The target is the bacterial tRNA-Thr(GGU) m(6)t(6)A37 methyltransferase TsaA.

Target sequence: MSEAAWHATRPGEVEGGAPDRADATLTFIGRIRTPFATRADCPHRGTPDGPECRIEVEAPWRPALRGIAAGDRLEVLYWMHLARRDLLVQAPKGRAPAGTFALRSPNRPNPIATSVVEVVAVDEAGATVCGLDCVDGTPLLDLKPARRP

Starting binder sequence: MSFEEVFRRALRGVKNYDKLDEESAEFHRKAVRIVVEAKDAEEAERELEKLAREFAGKVKPEEIRRLLVVAAFYGYILTGDREYIELKERFARR

Computed backbone of the complex, before any changes:
């Protein structure tokens, strides 16, 4: 499927225009490395039995990894930099239209995605985890201990 | 880590692995073995290109590209050598 087909507006969807101002700025603290070269290669969602992925943390923030250990559950926040930012109502394939905020879709005004993953390994520059769902090179926003379910 | 364990982990990166035909599965197995046994990313690249040529006409070019990307990525996971990231990106552009 071409990139254009992935971005096409479907019947029943509502466009609201992409954000035209920044009320705040973000700092990408690293990037995520996955085996998925393009969006078409990505799974619909990550799973615990999915591939190993690498969380790379940039030098000034690496000390913040202290205290993360193998076996921990980690909430990863990442920027879906290839997502649309103008859809207010979406119609996922085979589903009725729903407002973007009722969905987990990365197509939203601020394309922040979150996943909870298990840490396989940690070193001074990052962590290896399983089952993230994003393209290789996806910007990293933040890491937090996972909340109990 | 045993080759079988590495192979099983690498399979997780292949979209629709459970639907791979016999030739694609064989390509993947050989590609992972190349990466596991290679002394560096340069050797891995040479062997993977030879494998790609061997399977031309047996596996669709798009699928060869995808399987090469997975193998190179796992080379990075196994070794930490960022040359495997560059290799993966070159394969992704095939």

All structures here are computed, so every effect on binding is a prediction rather than a measurement.

Round 1 introduces Y74R, I85D and K88R into the starting binder, and predicted binding is weaker. In the original helices, Tyr74 hydrogen-bonds to target Glu52, Ile85 rests against target Arg33, and Lys88 forms a salt bridge with target Asp136. The variant cannot be placed reliably, so its contacts are unknown. The starting design remains the current lead.

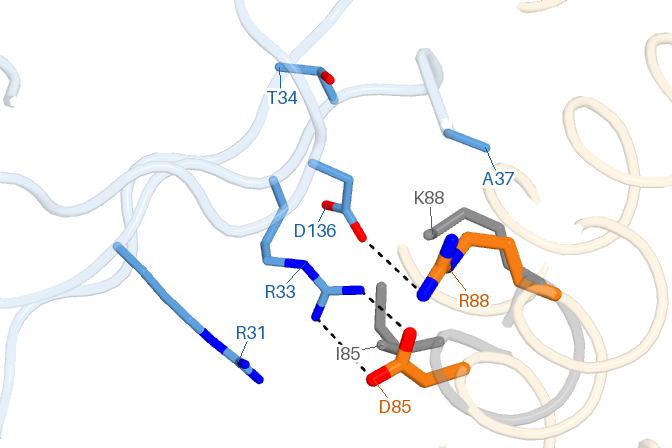
K88R and I85D near target Arg33, Thr34 and Asp136, with old side chains in gray, new ones in orange and target residues in blue. Each close-up shows one of several predicted models, with close polar atoms joined by dashes; the text follows the consensus of the predictions, so the two can differ.

Round 2 pairs R9Y with E89R, and predicted affinity falls. Binder Arg9 normally forms a salt bridge with target Glu52, as binder Glu89 does with target Arg33. No dependable pose emerges, but removing one charge and reversing the other plausibly spoils both pairings.

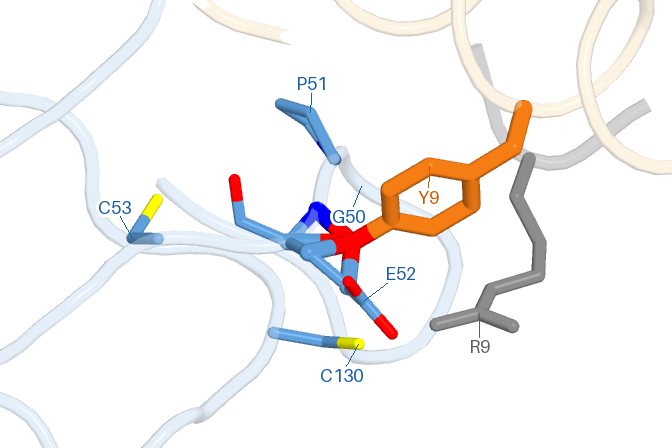
R9Y beside target Gly50, Pro51 and Glu52.

In round 3, R66Y with V69R is predicted to weaken binding. Binder Arg66 only grazes target Asp41, and Val69 lies lightly against target Pro35 and Ala37. A long, charged arginine may fit poorly beside that nonpolar pair, although the variant's placement is too uncertain to tell.

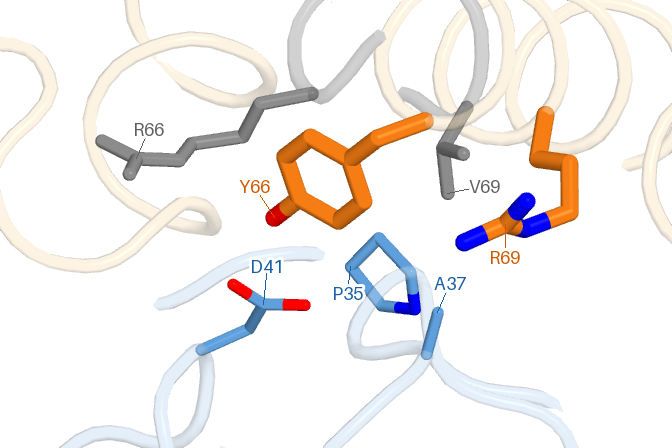
V69R and R66Y near target Pro35, Ala37 and Asp41.

Round 4 tests K88A alone, and predicted affinity decreases. Binder Lys88 both lies against target Asp136 and pairs with its charge. Alanine has neither the reach nor the charge to do so, and the model finds no convincing binding position.

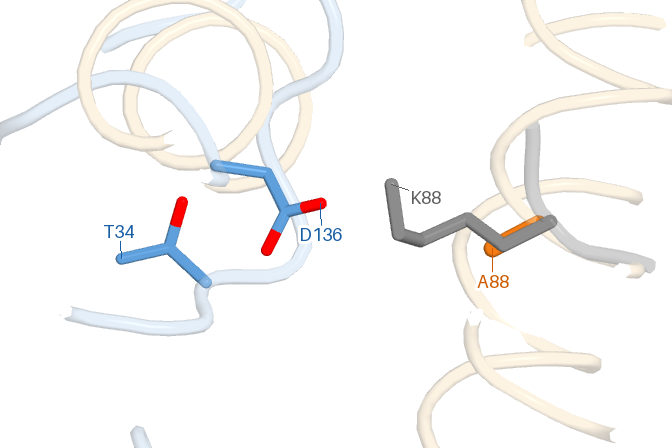
K88A, superimposed on the earlier design's pose, with target Thr34 and Asp136.

With K88M in round 5, predicted binding is weaker and the pose is again unresolved. Methionine offers a long, flexible chain like lysine's, but no charge for target Asp136. Length alone therefore seems insufficient at this binder position.

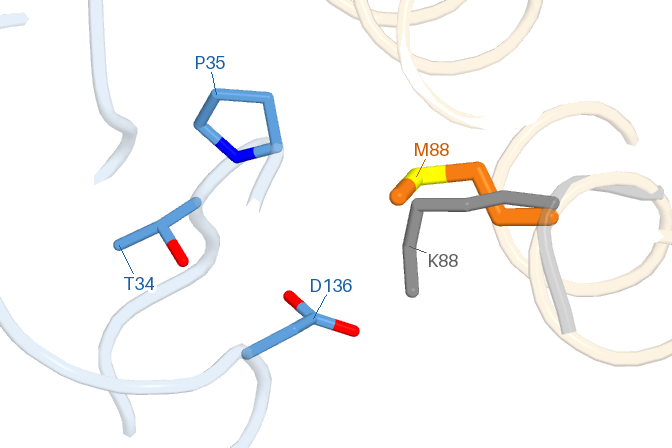
K88M, overlaid on the earlier pose, near target Thr34, Pro35 and Asp136.

Round 6 combines F73H, R82P and K88A, and the variant scores below the current lead in predicted binding. Binder Phe73 originally sits against target Arg33, Thr34, Pro35 and Glu52, while Arg82 forms a salt bridge with target Glu56. Proline could disturb its helix, and K88A is already unfavorable alone. With no trustworthy pose, the histidine cannot be judged separately.

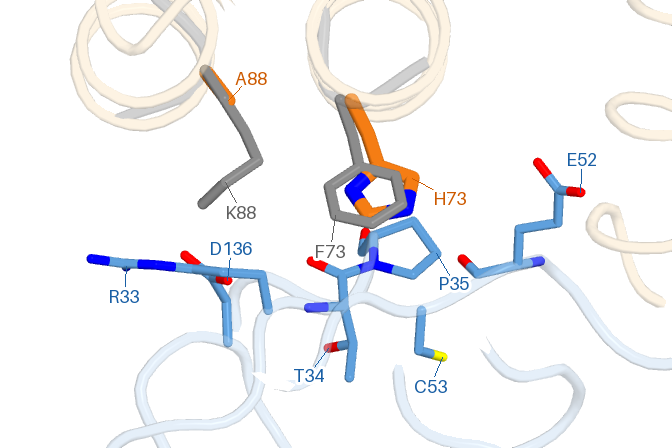
F73H and K88A, placed on the earlier pose, with target Thr34, Pro35, Glu52 and Asp136.

Predicted affinity falls in round 7, which brings R65N and K88Y. Binder Arg65 and Lys88 form salt bridges with target Asp41 and Asp136, respectively. Neither neutral replacement can make such a bridge, a plausible cause of the decline, though the modeled arrangement is unreliable.

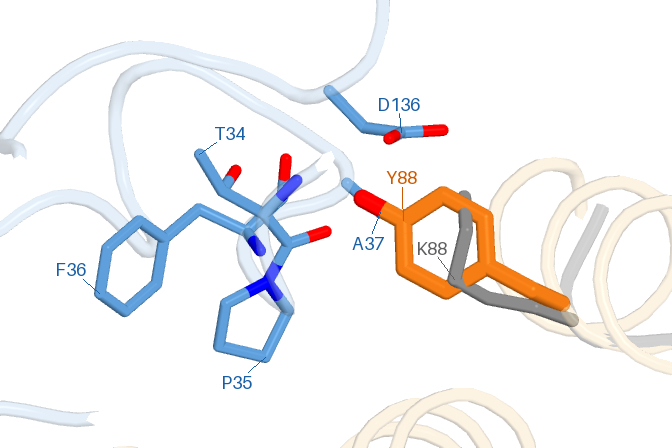
K88Y, superimposed on the earlier pose, beside target Thr34, Phe36 and Asp136.

Round 8 makes Y76D and E89K, which together are predicted to weaken binding. Binder Tyr76 lies against target Arg33 and Arg54 and hydrogen-bonds to Glu56. Aspartate gives up the ring and could repel that glutamate, while binder Lys89 could repel target Arg33. The model settles on no firm pose to confirm either idea.

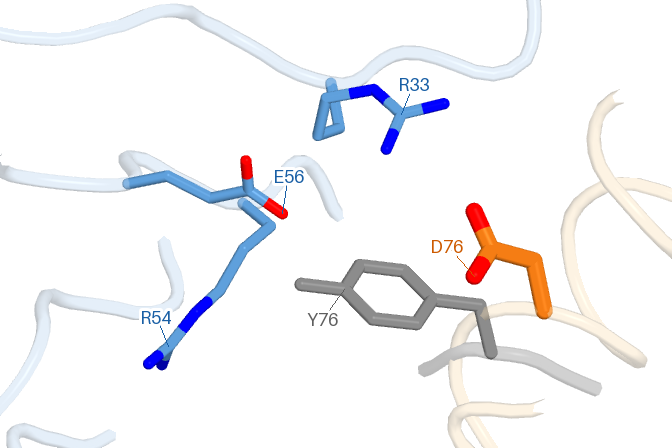
Y76D among target Arg33, Arg54 and Glu56.

In round 9, Y76W alone makes predicted affinity decrease. Tryptophan keeps an aromatic surface but is bulkier and lacks the hydroxyl that tyrosine offers target Glu56. The pose is uncertain, yet the result suggests that this site needs more than just a ring. The starting design is still the current lead.

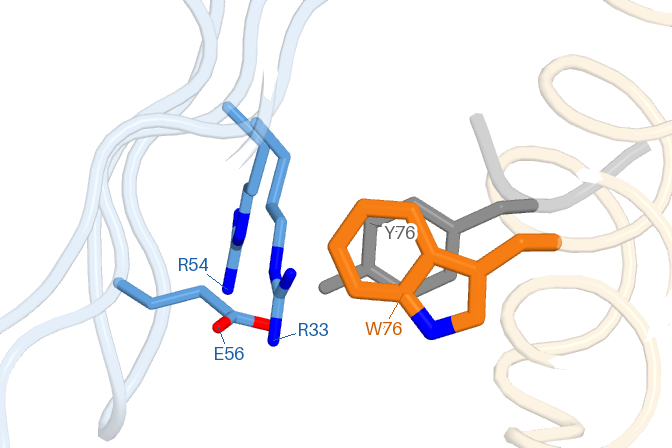
Y76W beside target Arg33, Arg54 and Glu56.

Round 10 combines F73H, E83G and I85R, and predicted binding is much stronger. Binder His73 keeps phenylalanine's contact with target Thr34 and Pro35, gives up Arg33, and hydrogen-bonds to the backbone of Glu52. A polar ring seems well suited to this exposed backbone. Binder Arg85 still lies against target Arg33, despite their like charges, and forms a salt bridge with Glu56. Binder position 83 has no lasting target contact before or after.

Elsewhere, binder Arg82 loses its bridge to target Glu56 but also its unfavorable closeness to Arg31 and Arg33. Binder Lys88 gains a hydrogen bond to the backbone of target Thr34, and Arg66 settles against target Asp41. The credit cannot be divided among the mutations, and all three pass into the current lead.

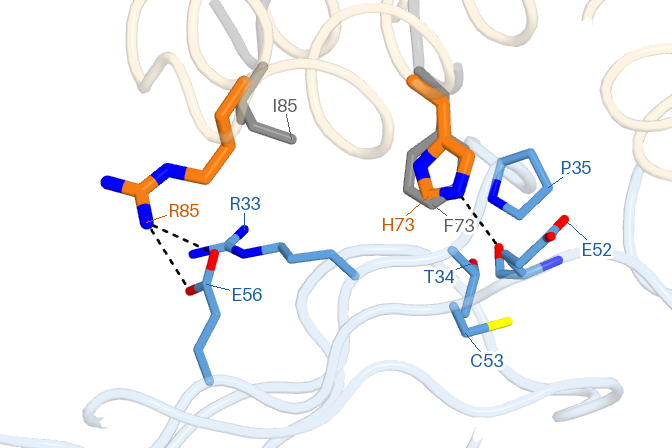
F73H and I85R with target Arg33, Thr34, Pro35, Glu52 and Glu56.

R12S, in round 11, is predicted to weaken binding. Binder Arg12 stretches along the target loop of Asp49, Gly50 and Pro51, whereas serine touches only Gly50 and Pro51. A long, positive side chain probably suits the acidic Asp49 better, and arginine stays.

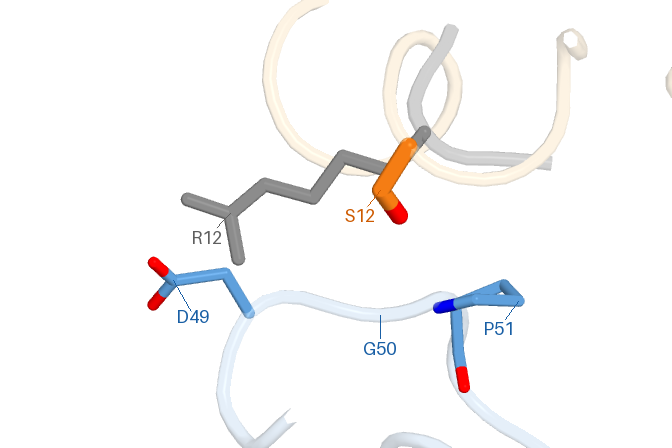
R12S next to target Asp49, Gly50 and Pro51.

Round 12 brings A31L, H73N and R85Y, and predicted affinity falls sharply. Binder Ala31 has no persistent target contact. Asparagine removes the His73 ring from target Thr34 and Pro35, and tyrosine cannot reproduce the Arg85 salt bridge to target Glu56. The variant has no credible pose, leaving the responsible change unidentified.

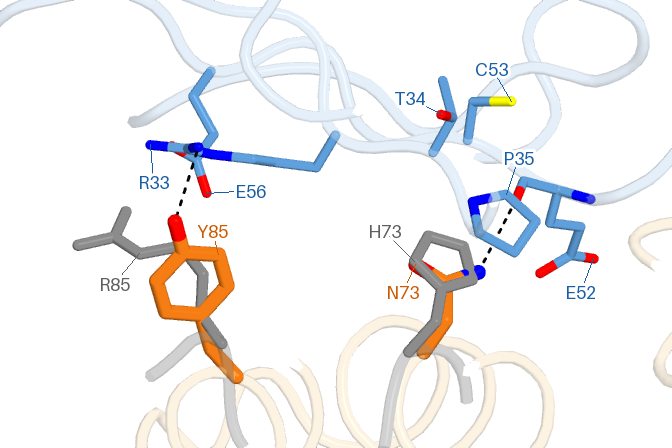
H73N and R85Y near target Arg33, Thr34, Pro35 and Glu56.

In round 13, R12H with Y76W scores far below the current lead in predicted binding. Binder His12 hydrogen-bonds to the backbone of target Asp49 but loses arginine's contact with Pro51. Binder Trp76 touches target Arg33 and Glu56, yet lacks tyrosine's hydrogen bond to Glu56 and its contact with Arg54. Those losses agree with round 9, although both mutations may contribute here.

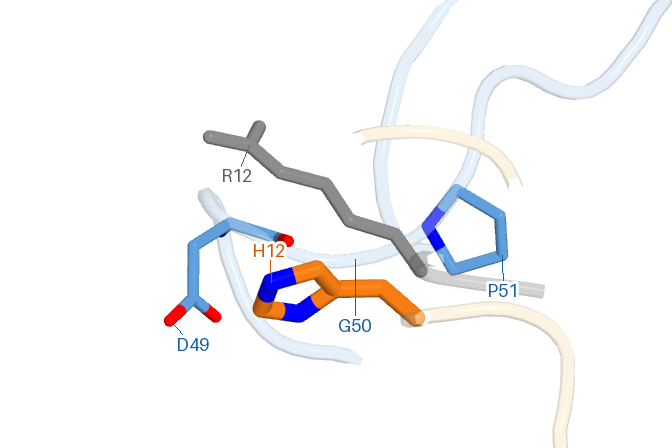
R12H beside target Asp49, Gly50 and Pro51.

Round 14 introduces R9S, K88R and A92L, and predicted binding is much weaker. Serine cannot maintain the binder's Arg9 salt bridge to target Glu52. Arginine preserves the charge of Lys88 but may not match its fit between target Thr34 and Asp136, and leucine adds bulk where Ala92 just brushes target Ala37. These remain possibilities, since the complex is not modeled with confidence.

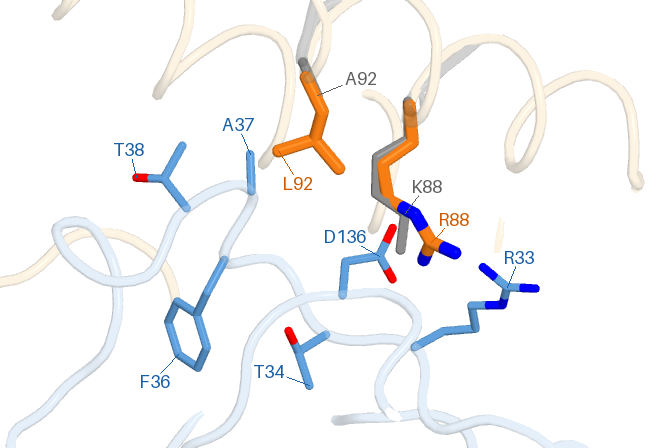
K88R and A92L, overlaid on the earlier pose, with target Thr34, Ala37 and Asp136.

With Y84W in round 15, predicted affinity rises. Neither tyrosine nor tryptophan at this helical binder position makes sustained contact with the target, so the contacts do not explain the gain. Trp84 joins the current lead.

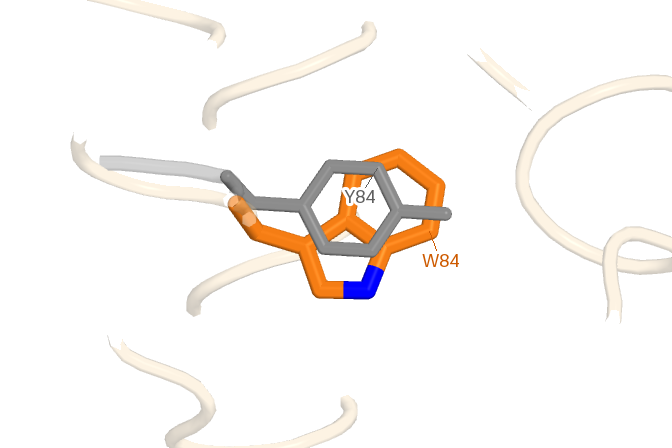
Y84W, with no target residue close enough to be drawn.

Round 16 pairs R85Q with A92K, and predicted affinity increases. Binder Gln85 stays against target Arg33 without the like-charge conflict, and trades the Glu56 salt bridge for a hydrogen bond to Asp136. Binder Lys92 lies against target Ala37, which alanine hardly reaches, and forms a salt bridge with Asp136. Surrounding this aspartate with complementary groups may explain the gain, but neither mutation is tested alone.

The wider interface shifts too. Binder Arg9 and His73 gain hydrogen bonds to the target backbone at Asp49 and Thr34, respectively, while binder Arg82 again approaches target Arg33. Target Asp41 loses its salt bridges to binder Arg65 and Arg66, along with its unfavorable proximity to binder Glu62. Both mutations are kept.

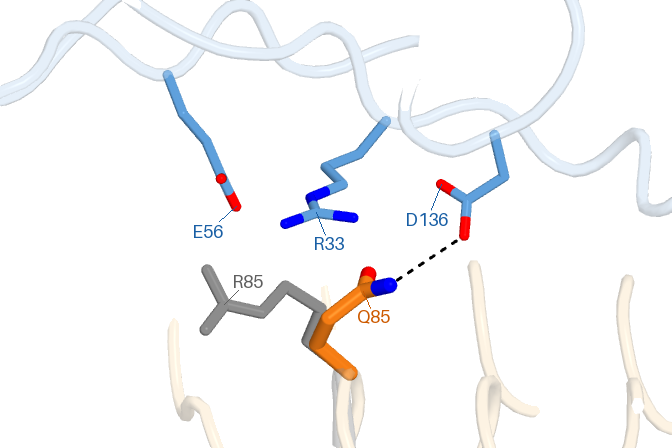
R85Q among target Arg33, Glu56 and Asp136.

The round 16 design is the best overall, with a confidently modeled interface and much stronger predicted binding than the start. It carries F73H, E83G, Y84W, I85Q and A92K.

Final binder sequence: MSFEEVFRRALRGVKNYDKLDEESAEFHRKAVRIVVEAKDAEEAERELEKLAREFAGKVKPEEIRRLLVVAAHYGYILTGDRGWQELKERFKRR

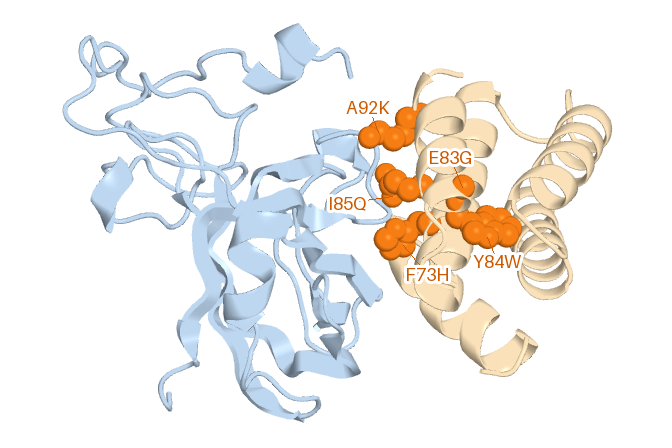
The whole final complex, with the target in pale blue, the binder in pale orange and side chains that differ from the start as orange spheres.

For this target, the predictions favor long, positive side chains facing its acidic residues. Binder Arg9 pairs with target Glu52, Arg12 with Asp49, Arg82 with Glu56, and Lys88 and Lys92 with Asp136, while binder Lys15 hydrogen-bonds to the target backbone at Ala40 and Cys42. Along the binder's fourth helix, they favor rings that can hydrogen-bond: His73 to the target backbone at Thr34 and Glu52, Tyr74 to Glu52, and Tyr76 to Glu56. Beside target Arg33, the best design uses neutral, polar Gln85 and acidic Glu89.

The clearest changes to avoid, each predicted to weaken binding alone, are shortening binder Arg12 to serine, enlarging Tyr76 to tryptophan, and replacing Lys88 with alanine or methionine. Removing the charge of Arg9 or reversing that of Glu89 also looks unfavorable, though only in combination with other mutations. Trp84 is favored as well, for reasons the interface does not reveal.